# A minibinder for a Nostocales toxin-antitoxin repressor

The target is the cytotoxic translational repressor of a toxin-antitoxin stability system from Nostocales.

Target sequence: MSYQVQVLSTAVQQIERLNSQVQQQVMKKLEDLASNPIPEGARNLAVGENLYLVVINEYRIVYHIQEQDLLITVTKVAHSQDY

Starting binder: MRVYKITEEEKELYREIGREVIEEARRKGYRPPSEEEVERELRETGEELKRAGYSPKEIEVIVTINLYVLMGVDLEEAAREIARILSELRARAR

Computed backbone of the complex, before any changes:
Amino acid sequence: MSYQVQVLSTAVQQIERLNSQVQQQVMKKLEDLASNPIPEGARNLAVGENLYLVVINEYRIVYHIQEQDLLITVTKVAHSQDY
Amino acid sequence: MRVYKITEEEKELYREIGREVIEEARRKGYRPPSEEEVERELRETGEELKRAGYSPKEIEVIVTINLYVLMGVDLEEAAREIARILSELRARAR
């Protein structure tokens, strides 16, 4: 079962500001989410709201899961240097 | 296609969320987001989520989380603070 992954335009802009190596890591992670939406290490940030966070090295990806539509919406991508 | 805009009441609520996040960041010693970062998050992410059919409650949660991600705070701390802020604002709306 595979989810469709959409990325909000604000998150696309955030991805575009990352260097190319980080962009590739983020895109790979998004592809993996399509087949495994709650991977090991994902955190549920708001119980009952289906909002999740995955952390990969230097960046954070916030996403929402709509199970009935098999849809993942990426709402934020932030490089850890921003903290 | 019609662009859905957030209401004035929603704008005020989201600005209250931003103020609470900034105050909490100062209290905890975190770097607060700038007012411009808060405004941009509300406008760009909030309006896009509304167009995507998200409820006001879902938008509040998502925007608040995104502000905490900007600050780089601990993720468990972010979850606890979000619940507190939203509970406070809902009490005021009543």

All structures here are models, so every effect on binding is a prediction rather than a measurement.

## The binder's helices along the target's strands

Q: Is Glu41Arg in the binder predicted to be neutral for binding?

A: No, it is predicted to be detrimental, so the starting design remains the incumbent. Glu41, in the binder's helix 2, forms a salt bridge with the target's Lys76. Arginine reverses the charge, plausibly turning attraction into repulsion, and the variant cannot be placed reliably on the target.

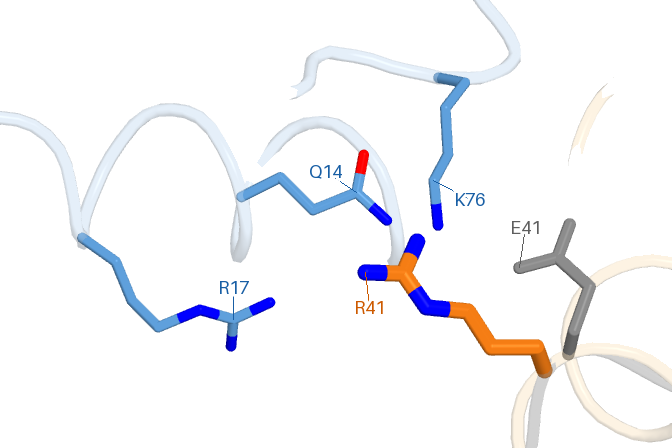
Glu41Arg, laid onto the earlier design's pose near target Gln14, Arg17 and Lys76, with the old side chain gray, the new one orange and target residues blue. Throughout, dashed lines are the polar contacts of just the one model drawn; some don't hold up in repeat predictions, and the text doesn't count them.

Q: Is Ile62Ala likely to make the binder stickier?

A: No, it is predicted to be less sticky and is dropped. Ile62, in helix 3, rests against the target's Leu51 and Thr75. Alanine probably cannot fill that space, though the modelled complex is too uncertain to show it.

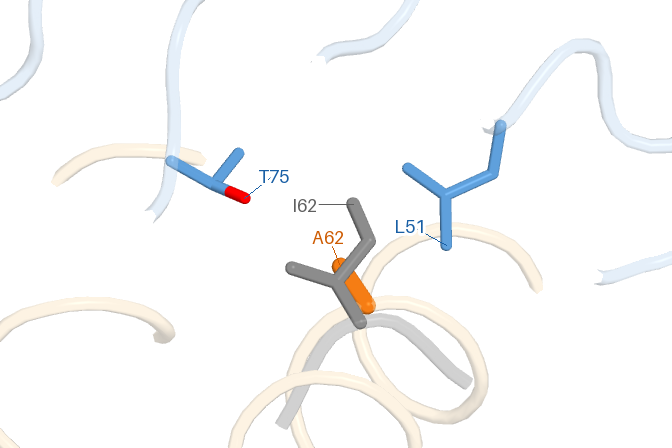
Ile62Ala with target Leu51 and Thr75.

Q: Could Arg31Tyr/Asn66Glu boost binding?

A: No, the pair likely reduces it and is set aside. The binder's loop residue Arg31 only grazes the target's Asp82 and Tyr83, whereas Asn66, in helix 3, hydrogen-bonds to the backbone of target Thr75 and lies against Lys76. Glutamate lacks asparagine's side-chain donor, which may matter, but no dependable complex emerges and either replacement could be responsible.

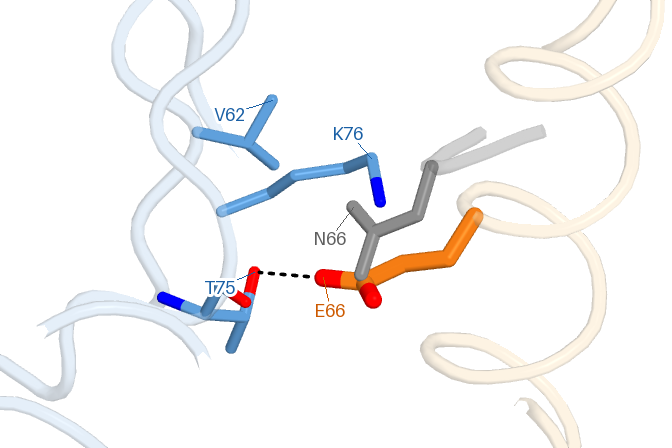
Asn66Glu with target Val62, Thr75 and Lys76.

Q: Does Glu41Lys/Glu44Gln/Leu75Ala lose affinity?

A: Yes, predicted affinity falls, and the incumbent stands. In the starting binder, Glu41 pairs with target Lys76, Glu44 touches Thr10, and loop residue Leu75 covers Leu53. The variant has no well-defined binding mode. Another positive charge at binder position 41 is a suspect, but so is the smaller hydrophobic side chain at 75.

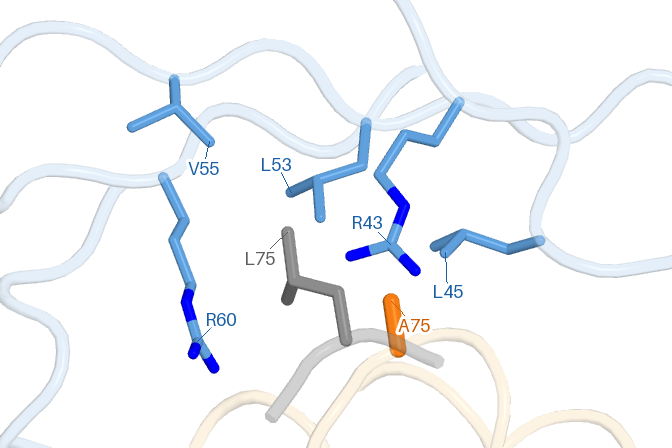
Leu75Ala with target Arg43, Leu45, Leu53, Val55 and Arg60.

## The binder's loop at 70 and the helices around it

Q: Is Glu37Val/Leu70Tyr expected to leave binding unchanged?

A: No, it is predicted to be beneficial and becomes the incumbent. The replaced residues do not explain why: binder position 37, in helix 2, has no lasting contact in either form, and Tyr70 only brushes the target's Lys76, where leucine sat snugly.

Elsewhere, binder Val61 and Ile65 reach target Val47, Ile65 leaves Leu51, and binder Val73 gains a backbone hydrogen bond to Arg60. The binder may be settling slightly differently.

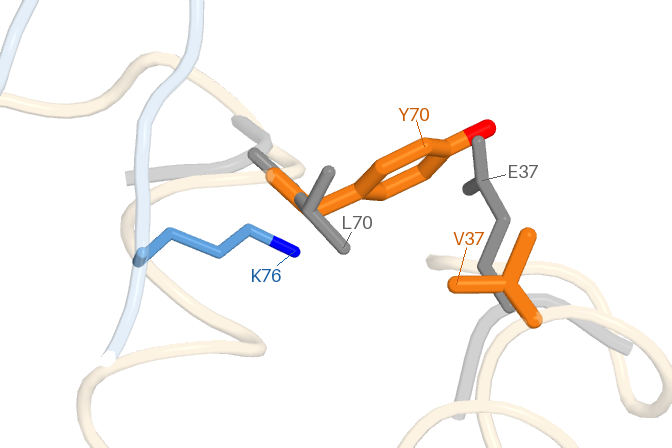
Leu70Tyr and Glu37Val with target Lys76.

Q: Is Glu58Lys/Ala79Ile likely to tighten the binder's hold?

A: Yes, a tighter hold is predicted, and both replacements are carried forward. Glu58, in helix 3, has no steady partner. Lysine forms a salt bridge with the target's Glu49, hydrogen-bonds to its backbone and lies along His64. In helix 4, Ala79 merely skims target Val47, while isoleucine reaches Arg43 and Leu45.

Charge complementarity and added hydrophobic bulk could each help. Contacts also shift nearby, with binder Ile65 returning to target Leu51.

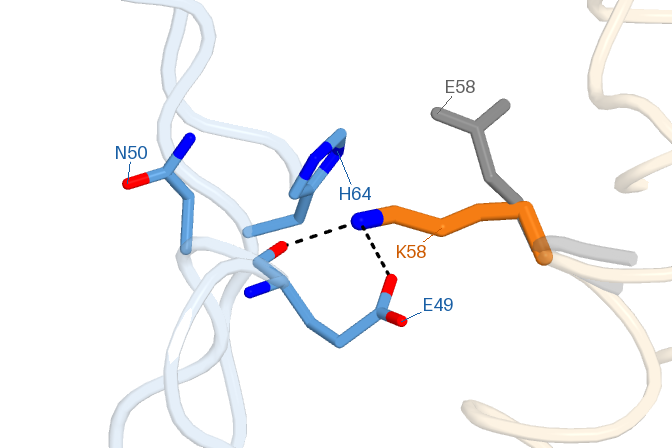
Glu58Lys with target Glu49, Asn50 and His64.

Q: Could Ile65Leu/Tyr70Glu/Leu86Met strengthen binding?

A: No, binding likely stays level, and the incumbent is retained. Leu65, in helix 3, keeps isoleucine's contacts with target Leu45 and Leu51. By now the binder's Tyr70 touches target Lys76, Ala78, Asp82 and Tyr83, and glutamate trades that spread for contact and a salt bridge with Lys76. Met86, in helix 4, sits more fully against target Ala46 than leucine does. Gains and losses may cancel.

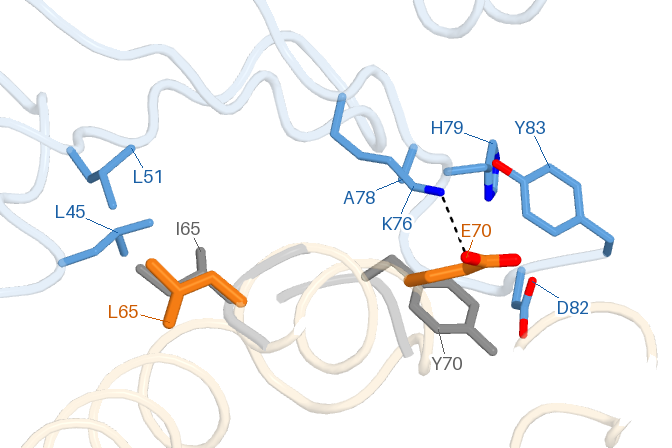
Tyr70Glu and Ile65Leu with target Leu45, Leu51, Lys76, Ala78, His79, Asp82 and Tyr83.

## Helix 2 and the target's Gln6 to Thr10

Q: Does Glu48Lys/Ile65Pro cost affinity?

A: Yes, the predicted loss is large, and the pair is discarded. The binder's Glu48 lies against target Leu8 and Ser9, hydrogen-bonding to the Ser9 side chain and the backbone of Ser9 and Thr10. Lysine cannot accept such bonds. Proline, meanwhile, could distort helix 3 where Ile65 meets target Leu45 and Leu51. With no credible complex, these explanations cannot be separated.

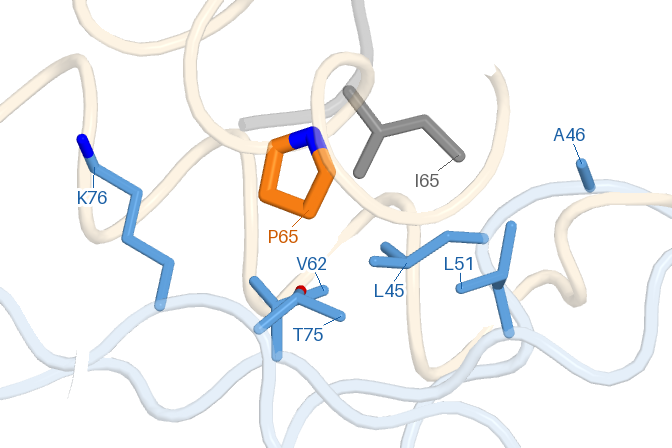
Ile65Pro, laid onto the earlier design's pose, with target Leu45, Ala46, Leu51, Val62, Thr75 and Lys76.

Q: Is Leu49Ile/Leu86Lys neutral as far as predicted binding goes?

A: No, it is strongly detrimental in the prediction and goes no further. The binder's Leu49 leans on target Leu8, while Leu86 hardly reaches Ala46. Isoleucine branches closer to the backbone and may fit helix 2 less well, and lysine puts a charge in place of a hydrophobic group. The variant's placement is unreliable, leaving the cause open.

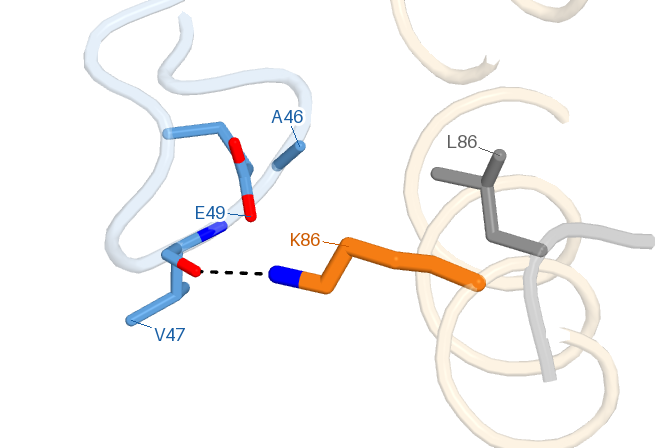
Leu86Lys with target Ala46, Val47 and Glu49.

Q: Is Glu48Met/Asn66Val likely to make a stickier binder?

A: No, it is predicted to be far less sticky, so the incumbent stays. Binder Glu48 hydrogen-bonds to target Ser9 and Thr10, and Asn66 to both the side chain and backbone of Thr75. Nonpolar replacements would forfeit these bonds, which may be why no convincing complex forms.

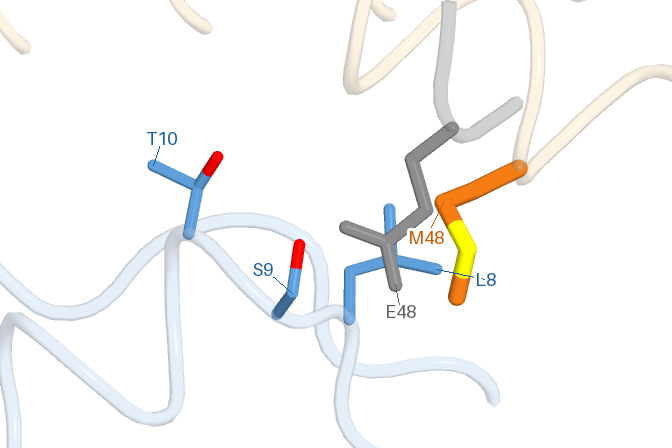
Glu48Met with target Leu8, Ser9 and Thr10.

Q: Could Ala52Arg enhance binding?

A: Yes, it likely does, and it joins the incumbent. Ala52, in helix 2, makes no lasting contact. Arginine hydrogen-bonds to the target's Gln6 and lies against Leu8, and binder Tyr54 regains a hydrogen bond to target Thr73. This replacement stands alone, so it earns the credit. Its long stem and polar tip seem to suit neighboring hydrophobic and polar partners.

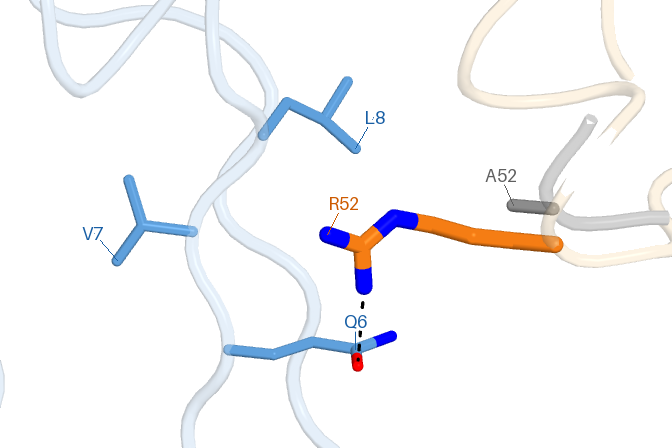
Ala52Arg with target Gln6, Val7 and Leu8.

## Helix 3 and positions away from the target

Q: Does Tyr4Glu/Val61Thr/Glu81Asp lose affinity?

A: No, it gains greatly in predicted affinity and becomes the incumbent. Binder positions 4, in a loop, and 81, in helix 4, have no steady target contact before or after. In helix 3, Val61 touches target Glu49, while threonine also reaches Leu51. Its hydroxyl and methyl may suit this partly polar patch.

Binder Val37 now meets target Tyr83, Glu44 hydrogen-bonds to Thr10 and Ile65 touches Val62, while Glu41 loses a bond to Gln14. These modest shifts do not fully explain so large a gain, and no replacement is tested alone.

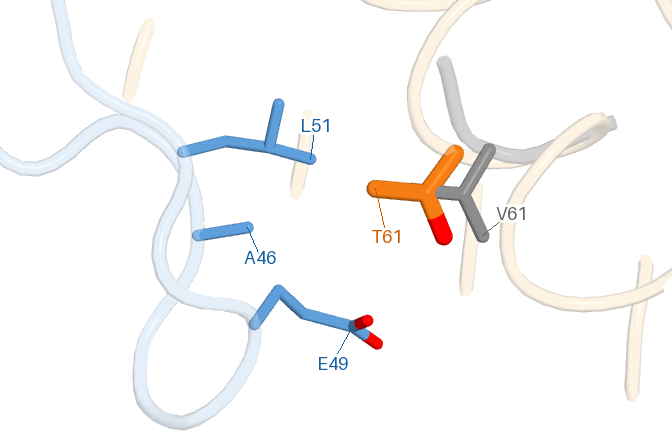
Val61Thr with target Ala46, Glu49 and Leu51.

Q: Is Gly18Ala expected to be a neutral change?

A: No, it is predicted to be very detrimental and is rejected. Neither residue at this helix 1 position holds a target contact, so the effect is presumably indirect. The added methyl might nudge the binder's helices apart. The new contacts from binder Val37 to target Tyr83, Glu44 to Thr10 and Thr61 to Leu51 all vanish, although others appear.

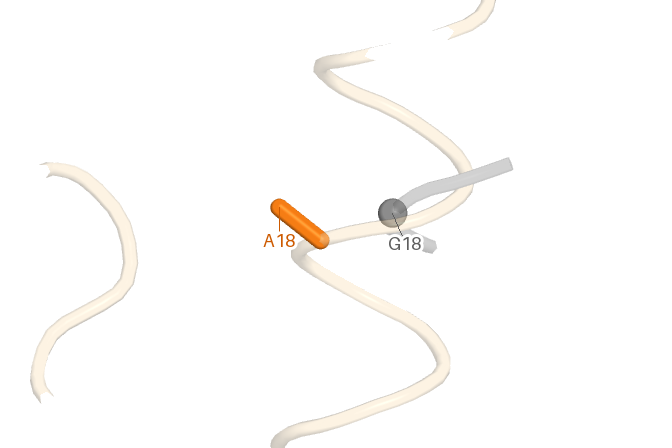
Gly18Ala, with the old binder laid onto the new pose and no target residue close enough to draw.

## The target's C-terminal stretch and adjoining strands

Q: Is Glu48Phe/Tyr70Leu likely to make the binder cling more tightly?

A: No, predicted binding is much weaker, and the incumbent holds. Phe48 still touches target Leu8 but loses glutamate's hydrogen bonds to Ser9. The incumbent's Tyr70 now contacts target Arg60, Val62, Lys76, Ala78 and Asp82, and hydrogen-bonds to the backbone of Arg60, Lys76 and Asp82. Leucine touches only Lys76 and Tyr83. Losing polar anchoring at both sites is a plausible cause.

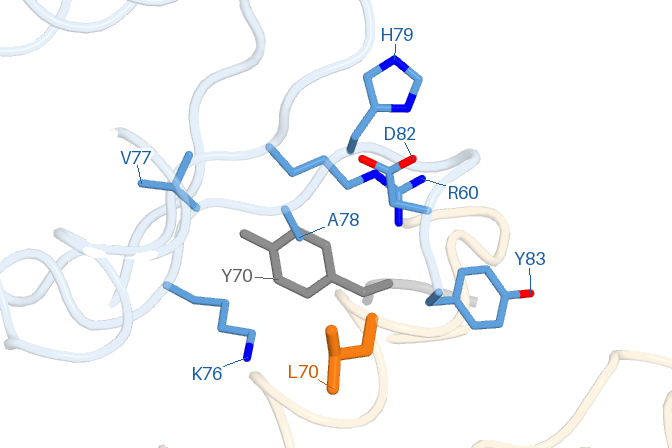
Tyr70Leu with target Arg60, Lys76, Val77, Ala78, His79, Asp82 and Tyr83.

Q: Could Lys58Glu/Tyr70Leu raise affinity?

A: No, it likely lowers affinity sharply and is not kept. Both positions revert to their starting residues. Binder Glu58 loses the salt bridge and hydrogen bond to the like-charged target Glu49, scarcely touching it or His64. Leu70 again gives up tyrosine's network. Sharing this replacement with the previous trial casts suspicion on it without isolating it.

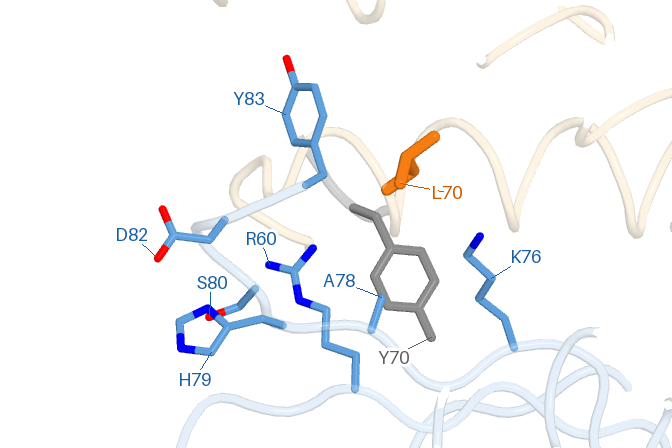
Tyr70Leu with target Arg60, Lys76, Ala78, His79, Ser80, Asp82 and Tyr83.

Q: Does Ile62Leu/Asn66Asp/Val73Pro give up affinity?

A: Yes, a great deal in the prediction, so the incumbent is unchanged. Binder Leu62 keeps target Leu51 but loses Thr75. Asp66 still hydrogen-bonds to Thr75 but loses the backbone bond to Lys76. Pro73 preserves the loop's backbone bond to target Arg60 and adds contact with Gln81. The fit around target Thr75 and Lys76 may be exacting, or proline may constrain the loop unfavorably.

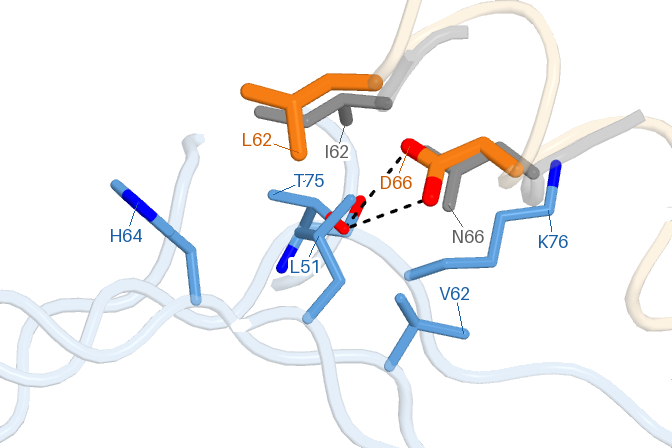
Asn66Asp and Ile62Leu with target Leu51, Val62, His64, Thr75 and Lys76.

Q: Is Ile82Val predicted to make no difference to binding?

A: No, it is predicted to be detrimental and is left out. Ile82, in helix 4, lightly touches the target's Leu45, and the shorter valine loses that contact. Although binder Tyr70 picks up target His79 and Ser80, the missing carbon may loosen the interface or the binder's own core.

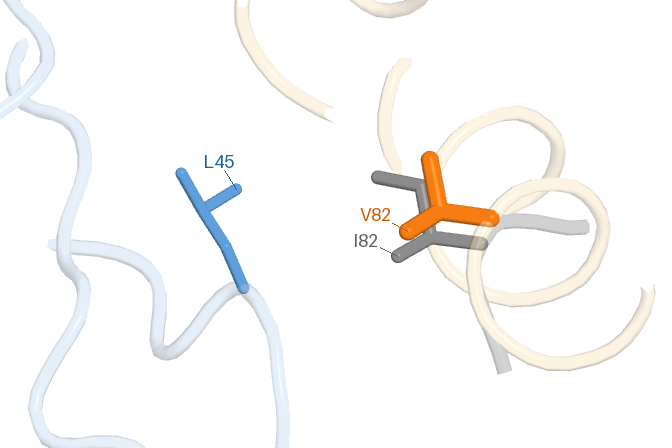
Ile82Val with target Leu45.

## The whole interface

The best design is the incumbent established by Tyr4Glu/Val61Thr/Glu81Asp, which also carries Glu37Val, Ala52Arg, Glu58Lys, Leu70Tyr and Ala79Ile. It is predicted to bind far better than the start, with a confidently modelled interface.

Final binder: MRVEKITEEEKELYREIGREVIEEARRKGYRPPSEEVVERELRETGEELKRRGYSPKKIETIVTINLYVYMGVDLEEAIRDIARILSELRARAR

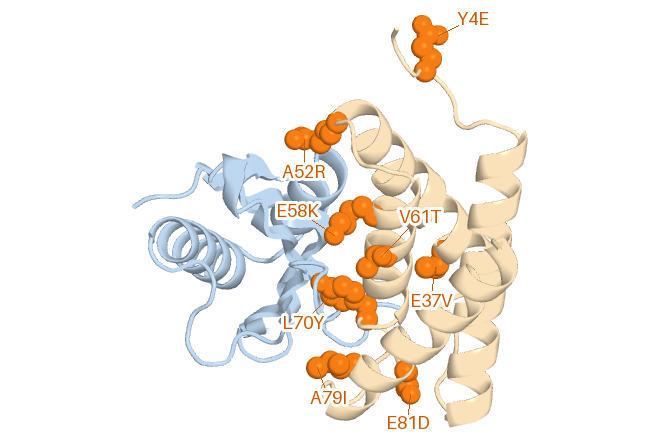
The final complex, with the target pale blue, the binder pale orange and side chains that differ from the start as orange spheres.

The predictions favor hydrophobic bulk over the target's Leu45, Leu51, Leu53 and Val62, supplied by binder Ile62, Ile65, Val69, Leu75 and Ile79, with Ile82 in support. Around this patch they favor complementary charges: binder Lys58 and Arg90 at target Glu49, and Glu76 at Arg43.

Along the target's Gln6 to Thr10, the favored binder offers hydrogen bonds from Glu44, Glu48 and Arg52, with Leu49 against Leu8. Binder Tyr54 bonds to target His64 and Thr73, and the amide of Asn66 suits Thr75. Tyr70 spans the target's Arg60, Lys76 and Asp82, while the binder's adjoining loop pairs backbone to backbone with Ser80.

Single replacements argue against shrinking binder Ile62 or Ile82, enlarging Gly18, or, at least in the starting design, making position 41 positive. Combined replacements suggest, less firmly, avoiding nonpolar residues at 48 and 66, proline in helix 3, and a return to Glu58 or Leu70.